Student: The target is an antibiotic biosynthesis monooxygenase from Acidimicrobiia: MLIVAGSLVAEPGGREPFLNAVQPMVAATLEESGCHEYAFTPDPNDDNRVLLYELWDDQTALDGHFASAHMADWQETRKGLAVTSASIKKYIISSVEDLG

The starting binder is a nanobody: EVQLVESGGGVVQPGGSLRLSCAASGFTFTDYAMSWVRQAPGKGPEWVSWIIFHLGFDFYADSVKGRFTISRDNSKNTLYLQMNSLRPEDTALYYCARDKNSNFSGEYDYSSQGTLVTVSS

Predicted structure:
């Protein structure tokens, strides 16, 4: 199990164009075998910030995502977006406990 | 062992182009943000460009936007910086760095030794 999580920061006014532009990739990614979560969520405490959360079976599933046609389409789409920083990490999960 | 080895520096005239390469080994290249840093004579280091693997975002200092392009070839574990329309103020020692994580706070844990780029007017 792998978690990919973090945040992105857009220029002022850039968050909504980013969230709109990423939706085709989100829709396609959620259909990938081995993807359980794939979400870009506006941060309610920072108008320029987007929170990212992804849940994957393993590195093989994540590698398939990187090689996908929708990721390739995303590479062209993102060139028109005003993202000024990103902080994203991969977490290799050793154990999971249900909290509720 | 983590190693970063850069190449491609040299002397060019204003308006010229250079392409820097940085070969990485000893770590999973795709797990880290990678950057190019430069240090001009008498100045502190300046983060020129950086790229994160996930989602493919690339970022640039305002001073180089539109002229420099960062890229990475994951099959060769190599980072590149294409520098076009070079100006005398781009003269600096350029080195590649592995960020401590994907954060752009300017923290890195490994860097190359550097290659000199001289733009002579």
């Amino acid at each position: 199990m792998l978690i990919v999580a973090g945040s992105l920061v857009a220029e002022p006014g850039g968050r909504e164009p980013f969230l709109n532009a990423v939706q085709p990739m989100v829709a396609a990614t959620l259909e990938e075998s081995g993807c359980h979560e794939y979400a870009f969520t506006p941060d309610p405490n920072d108008d320029n910030r987007v929170l990212l959360y992804e849940l994957w079976d393993d590195q093989t599933a994540l590698d398939g995502h990187f090689a996908s046609a929708h990721m390739a389409d995303w590479q062209e789409t993102r060139k028109g977006l005003a993202v000024t920083s990103a902080s994203i990490k991969k977490y290799i999960i050793s154990s999971v406990e249900d909290l509720g | 062992e983590v190693q970063l080895v850069e190449s491609g520096g040299g002397v060019v005239q204003p308006g010229g182009s250079l392409r820097l390469s940085c070969a990485a080994s000893g770590f999973t290249f795709t797990d880290y943000a990678m950057s190019w840093v430069r240090q001009a004579p008498g100045k502190g280091p300046e983060w020129v460009s950086w790229i994160i693997f996930h989602l493919g975002f690339d970022f640039y200092a305002d001073s180089v936007k539109g002229r420099f392009t960062i890229s990475r070839d994951n099959s060769k574990n190599t980072l590149y910086l294409q520098m076009n329309s070079l100006r005398p103020e781009d003269t600096a020692l350029y080195y590649c760095a592995r960020d401590k994580n994907s954060n752009f706070s300017g923290e890195y844990d490994y860097s190359s030794q550097g290659t000199l780029v001289t733009v002579s007017s």

Where do they meet?

Tutor: At a site formed by target helices and strands. Numbering is sequential along each chain, without an antibody scheme. The binder's Phe53 and His54 lie against target Phe66, and His54 hydrogen-bonds to target Glu54. Its Leu55, Phe57 and Phe59 cover largely nonpolar surface, while its Asp31 and Asp58 form salt bridges with target Lys90 and Arg78, respectively. All structures and changes in binding here are computed, not measured.

Student: What does mutating the binder's Phe59 to Tyr do?

Tutor: Computed binding goes down. Phe59 rests along target Val83 to Ala86, but the variant has no reliable pose to show why an added hydroxyl hurts.

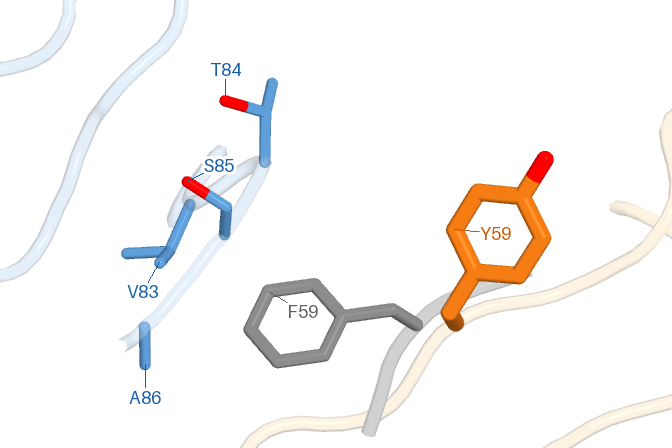
Phe59 to Tyr beside target Val83 to Ala86, with the old side chain gray, the new orange and the target blue. The close-ups each come from a single predicted structure, whose polar contacts are dashed; a bond that most other predictions lack is treated as absent in the text.

Student: And His54 to Arg, Leu55 to Phe, Phe57 to Ile and Phe59 to Ser?

Tutor: That is inferior to the start by the score, with no trustworthy pose. Larger residues may crowd target Phe40 and Phe66, though no mutation can be singled out.

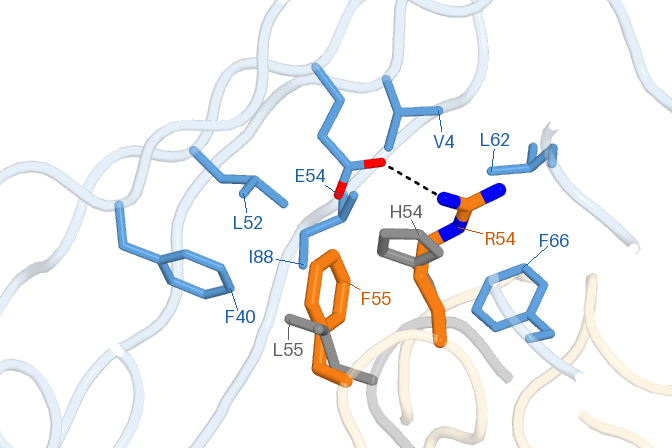
Leu55 to Phe and His54 to Arg near target Phe40, Glu54 and Phe66.

Student: What about Gly56 to Ala, Phe57 to Leu, Phe59 to Tyr and Ser102 to Ala?

Tutor: Computed binding goes up, making this the running best. Ala56 adds a methyl against target Gln75, Leu57 keeps only target Val83, and Ala102 has no steady partner. Tyr59 hydrogen-bonds to target Glu11, which also pairs with binder Lys65. Tyrosine hurts alone, so its effect may depend on its neighbours.

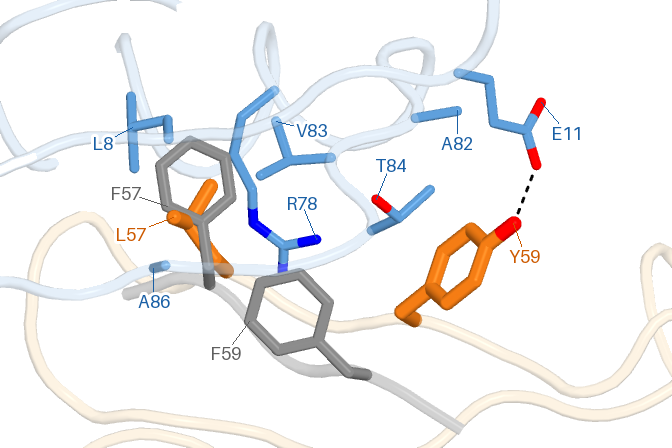
Phe57 to Leu and Phe59 to Tyr near target Glu11, Val83 and Thr84.

Student: From there, Phe53 to Leu, Ala56 to Ile, Leu57 to Val and Tyr59 to Phe?

Tutor: Computed binding drops sharply, and the pose is uncertain. Phe59 lacks the hydroxyl for target Glu11, and Leu53 may cover target Phe66 less well.

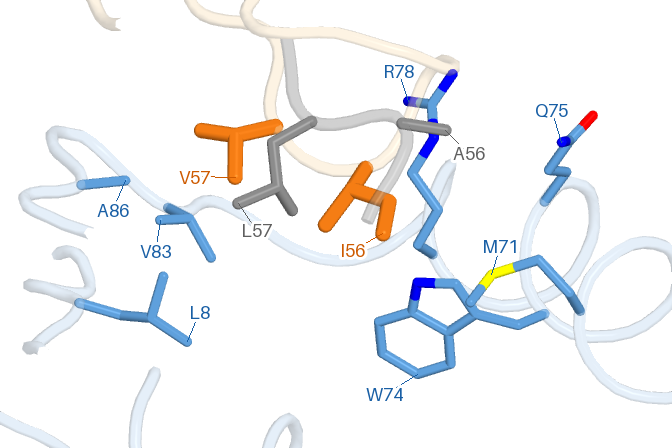
Ala56 to Ile and Leu57 to Val, laid onto the earlier pose near target Gln75 and Val83.

Student: Phe53 to Asn, Leu57 to Val and Asp58 to Asn?

Tutor: Far inferior by the score. No dependable pose emerges, plausibly because the ring against target Phe66 and the charge facing target Arg78 both disappear.

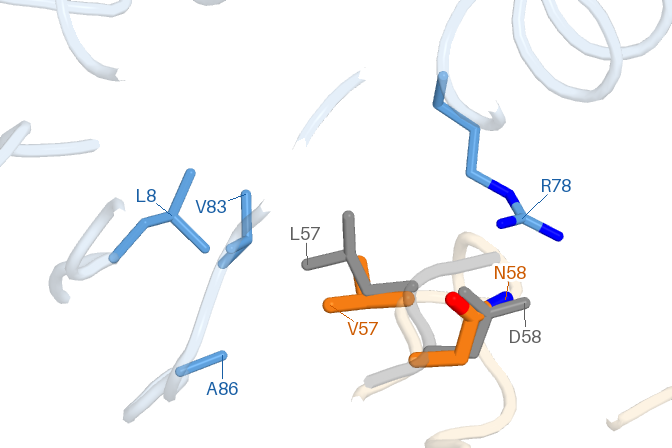
Leu57 to Val and Asp58 to Asn, laid onto the earlier pose near target Arg78 and Val83.

Student: How does Ala56 to Leu fare alone?

Tutor: Computed binding rises, giving a new running best. Leu56 trades a backbone hydrogen bond to target Arg78 for packing against it, and Leu57 reaches target Leu8 and Phe18. The added nonpolar contact seems to outweigh Tyr59 letting go of target Glu11.

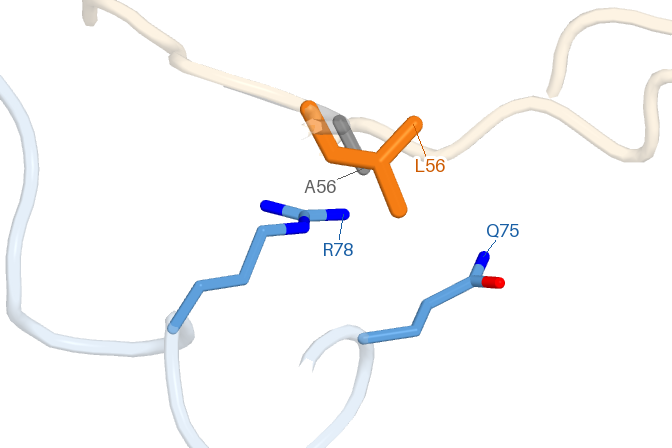
Ala56 to Leu beside target Gln75 and Arg78.

Student: Next, Ile51 to Glu, Phe53 to Met and Leu57 to Phe?

Tutor: Computed binding falls steeply. Ile51 only grazes target Arg78, so a charge there might disturb the nanobody itself, but without a reliable pose the cause stays open.

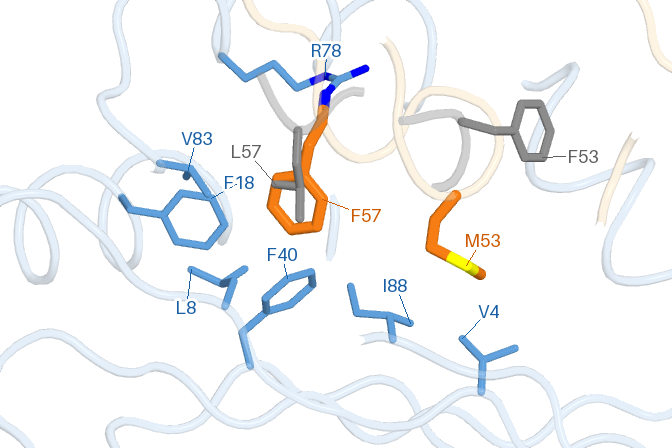
Leu57 to Phe and Phe53 to Met near target Leu8, Phe18 and Val83.

Student: Leu56 to Gly, Tyr59 to Phe and Asn101 to Asp?

Tutor: This round is far inferior by the score. Gly56 regains the backbone bond to target Arg78 but has no side chain to pack. Leu57 leaves target Leu8 and Phe18, and binder Trp50 leaves target Ser85. Position 101 has no lasting contact either way.

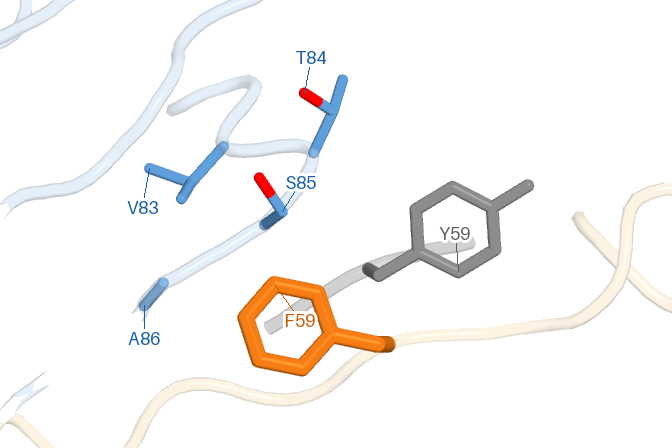
Tyr59 to Phe beside target Val83 to Ala86.

Student: And just Thr30 to Ser?

Tutor: Computed binding goes down a long way. Neither residue steadily touches the target, so local contacts don't explain it. Elsewhere, binder Asp58 and Tyr60 lose target Ala82, and Asp58 loses a backbone bond to target Val83.

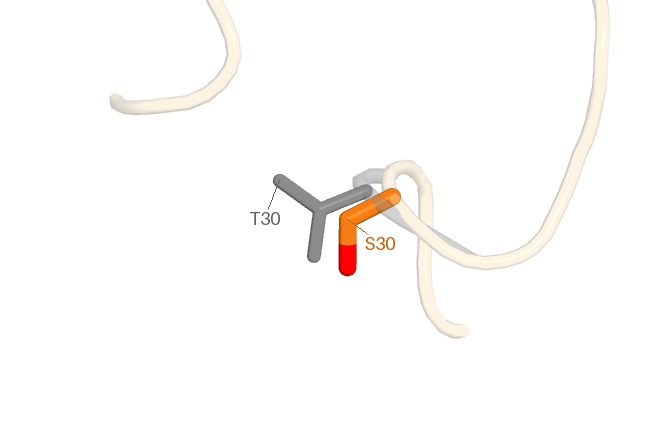
Thr30 to Ser, with no target residue close enough to draw.

Student: What of Leu56 to Gly, Tyr59 to Phe and Asn103 to Asp?

Tutor: It is inferior by the score. Asp103 and Asp31 gain salt bridges to target Lys89 and Lys90, but these apparently cannot repay the packing lost at binder positions 50, 56 and 57.

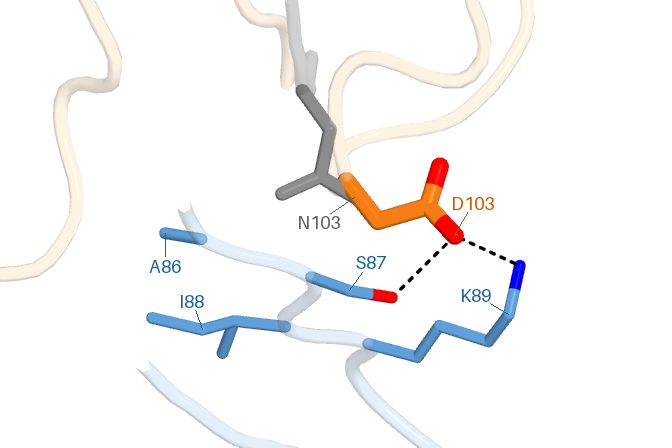
Asn103 to Asp near target Ser87 and Lys89.

Student: Trp50 to Asp, Ile52 to Thr and Asn103 to Val?

Tutor: Computed binding drops heavily, leaving no clear pose. The mutations remove a broad ring from target Val83 and Ser85, and an amide that bonds to the backbone of target Ile88. Either loss could matter.

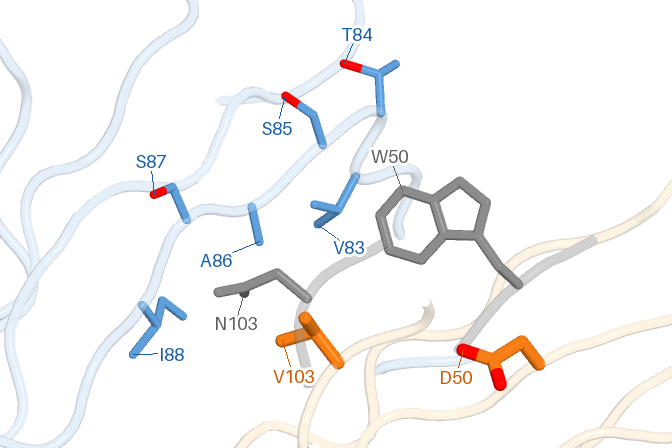
Trp50 to Asp and Asn103 to Val along target Val83 to Ile88.

Student: Ile52 to Leu by itself?

Tutor: By the score it is far inferior, and it cannot be placed reliably. Ile52 only brushes target Ala86 and Ile88, so perhaps its branching helps shape the binding loop.

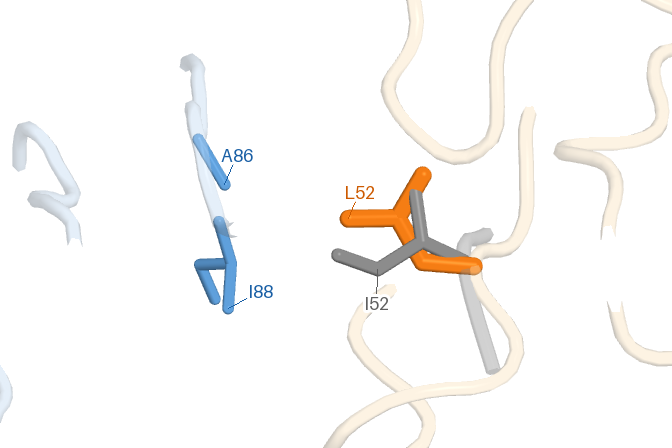
Ile52 to Leu near target Ala86 and Ile88.

Student: Phe53 to Tyr, His54 to Asn, Leu56 to Gln and Asn103 to Ser?

Tutor: Computed binding falls greatly, with the pose unresolved. More polar side chains may suit target Val4, Phe66 and Ile88 poorly, and Asn54 may not reach target Glu54.

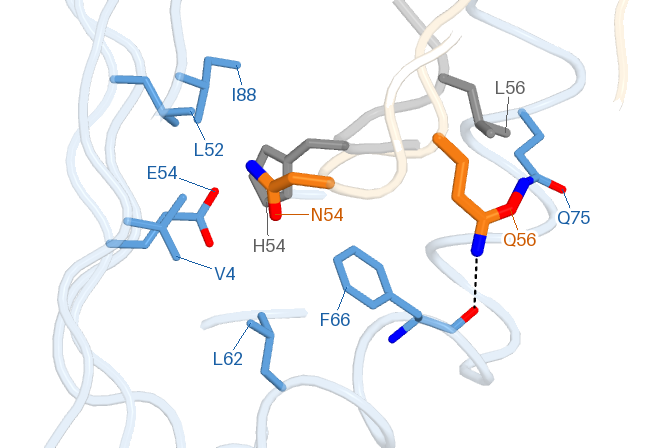
His54 to Asn and Leu56 to Gln near target Glu54, Phe66 and Gln75.

Student: Leu56 to Ala, Asn103 to Asp and Phe104 to Gly?

Tutor: Computed binding goes up sharply, and this becomes the running best. The pose shifts: Ala56 recovers the backbone bond to target Arg78, Asp103 moves to target Ser85, Trp50 bonds to the backbone of target Thr84, and Asp31 pairs with target Lys90. Leu57 gives up target Leu8 and Phe18. Position 104 has no steady contact, but glycine may let its loop resettle. No single mutation can take the credit.

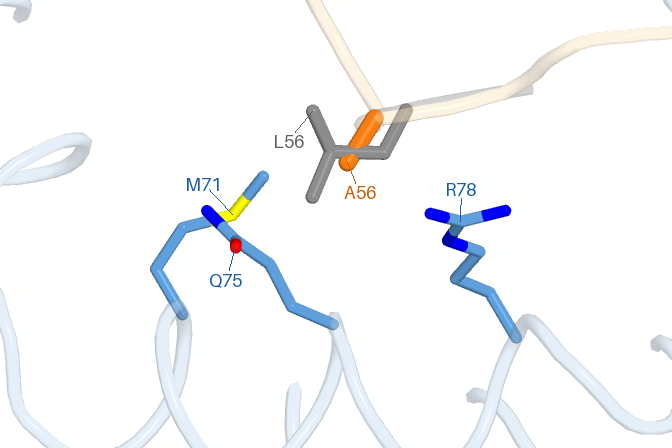
Leu56 to Ala near target Met71, Gln75 and Arg78.

Student: Then His54 to Asn, Asp58 to Gly and Ala102 to Val?

Tutor: Far inferior by the score, without a credible pose. The salt bridge to target Arg78 cannot survive, the bond to target Glu54 is at risk, and valine may crowd target Ala86, whose backbone pairs with Ala102.

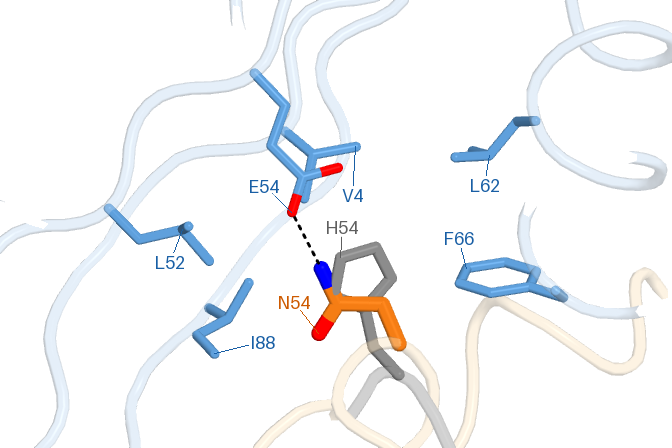
His54 to Asn near target Val4, Glu54 and Phe66.

Student: Thr30 to Ser, Asp31 to Ser, Ala56 to Gly and Tyr59 to Phe?

Tutor: Computed binding goes down markedly. The binder loses its salt bridge to target Lys90, its packing against Gln75 and its hydrogen bond to Glu11. As the pose shifts, Trp50 leaves target Thr84 and Ser85, and new contacts with target Ser87 and Ile88 apparently don't compensate.

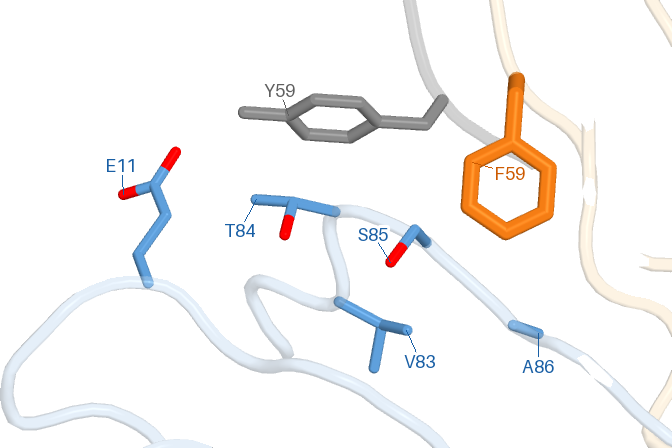
Tyr59 to Phe near target Glu11 and Val83 to Ala86.

Student: Phe53 to Ile, His54 to Asp, Leu57 to Met and Tyr59 to Trp?

Tutor: The result is far inferior by the score. Asp54 could repel target Glu54, and Trp59 lacks the hydroxyl for target Glu11, but the pose is too uncertain to tell.

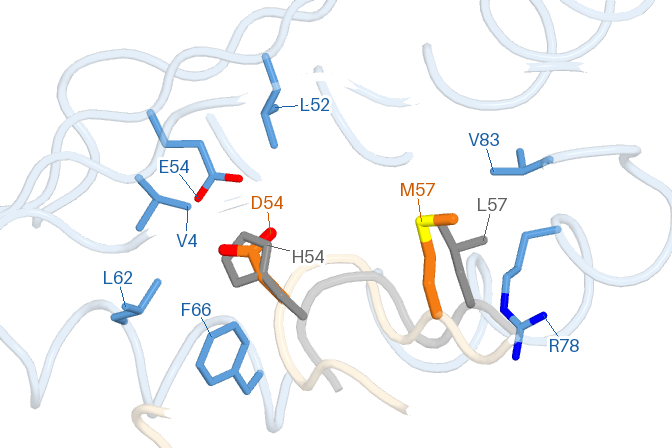
His54 to Asp and Leu57 to Met near target Glu54, Phe66 and Val83.

Student: Which design is best overall?

Tutor: The one carrying Ala56, Leu57, Tyr59, Ala102, Asp103 and Gly104. It has a confidently predicted interface and is far superior to the start by the score: EVQLVESGGGVVQPGGSLRLSCAASGFTFTDYAMSWVRQAPGKGPEWVSWIIFHLALDYYADSVKGRFTISRDNSKNTLYLQMNSLRPEDTALYYCARDKNADGSGEYDYSSQGTLVTVSS

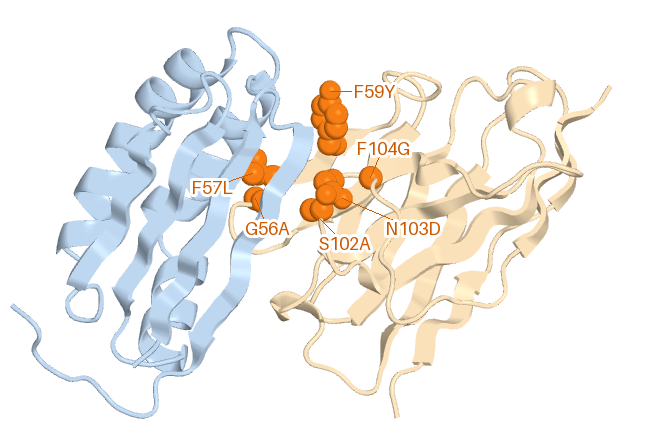
The final complex, with the target pale blue, the binder pale orange and side chains that differ from the start as orange spheres.

Student: So what does this target want from a binder?

Tutor: The predictions favor a largely nonpolar centre: aromatic Phe53 against target Phe66, His54 hydrogen-bonding to target Glu54, Leu55 against target Leu8 and Phe40, and Leu57 against target Val83. Position 56 suits alanine or leucine against target Gln75, depending on the other residues.

Around that centre, they favor rings that also hydrogen-bond, with Trp50 at target Thr84 and Tyr59 at target Glu11, and a small Ala102 alongside target Ala86. Complementary charges line the rim, where binder Asp31, Asp58 and Lys65 meet target Lys90, Arg78 and Glu11, respectively.

They disfavor replacing Phe53, His54 or Asp58, or returning to Gly56, though that evidence comes from combined mutations. They also favor keeping Thr30 and Ile52, where even conservative swaps sharply lower computed binding despite little direct contact.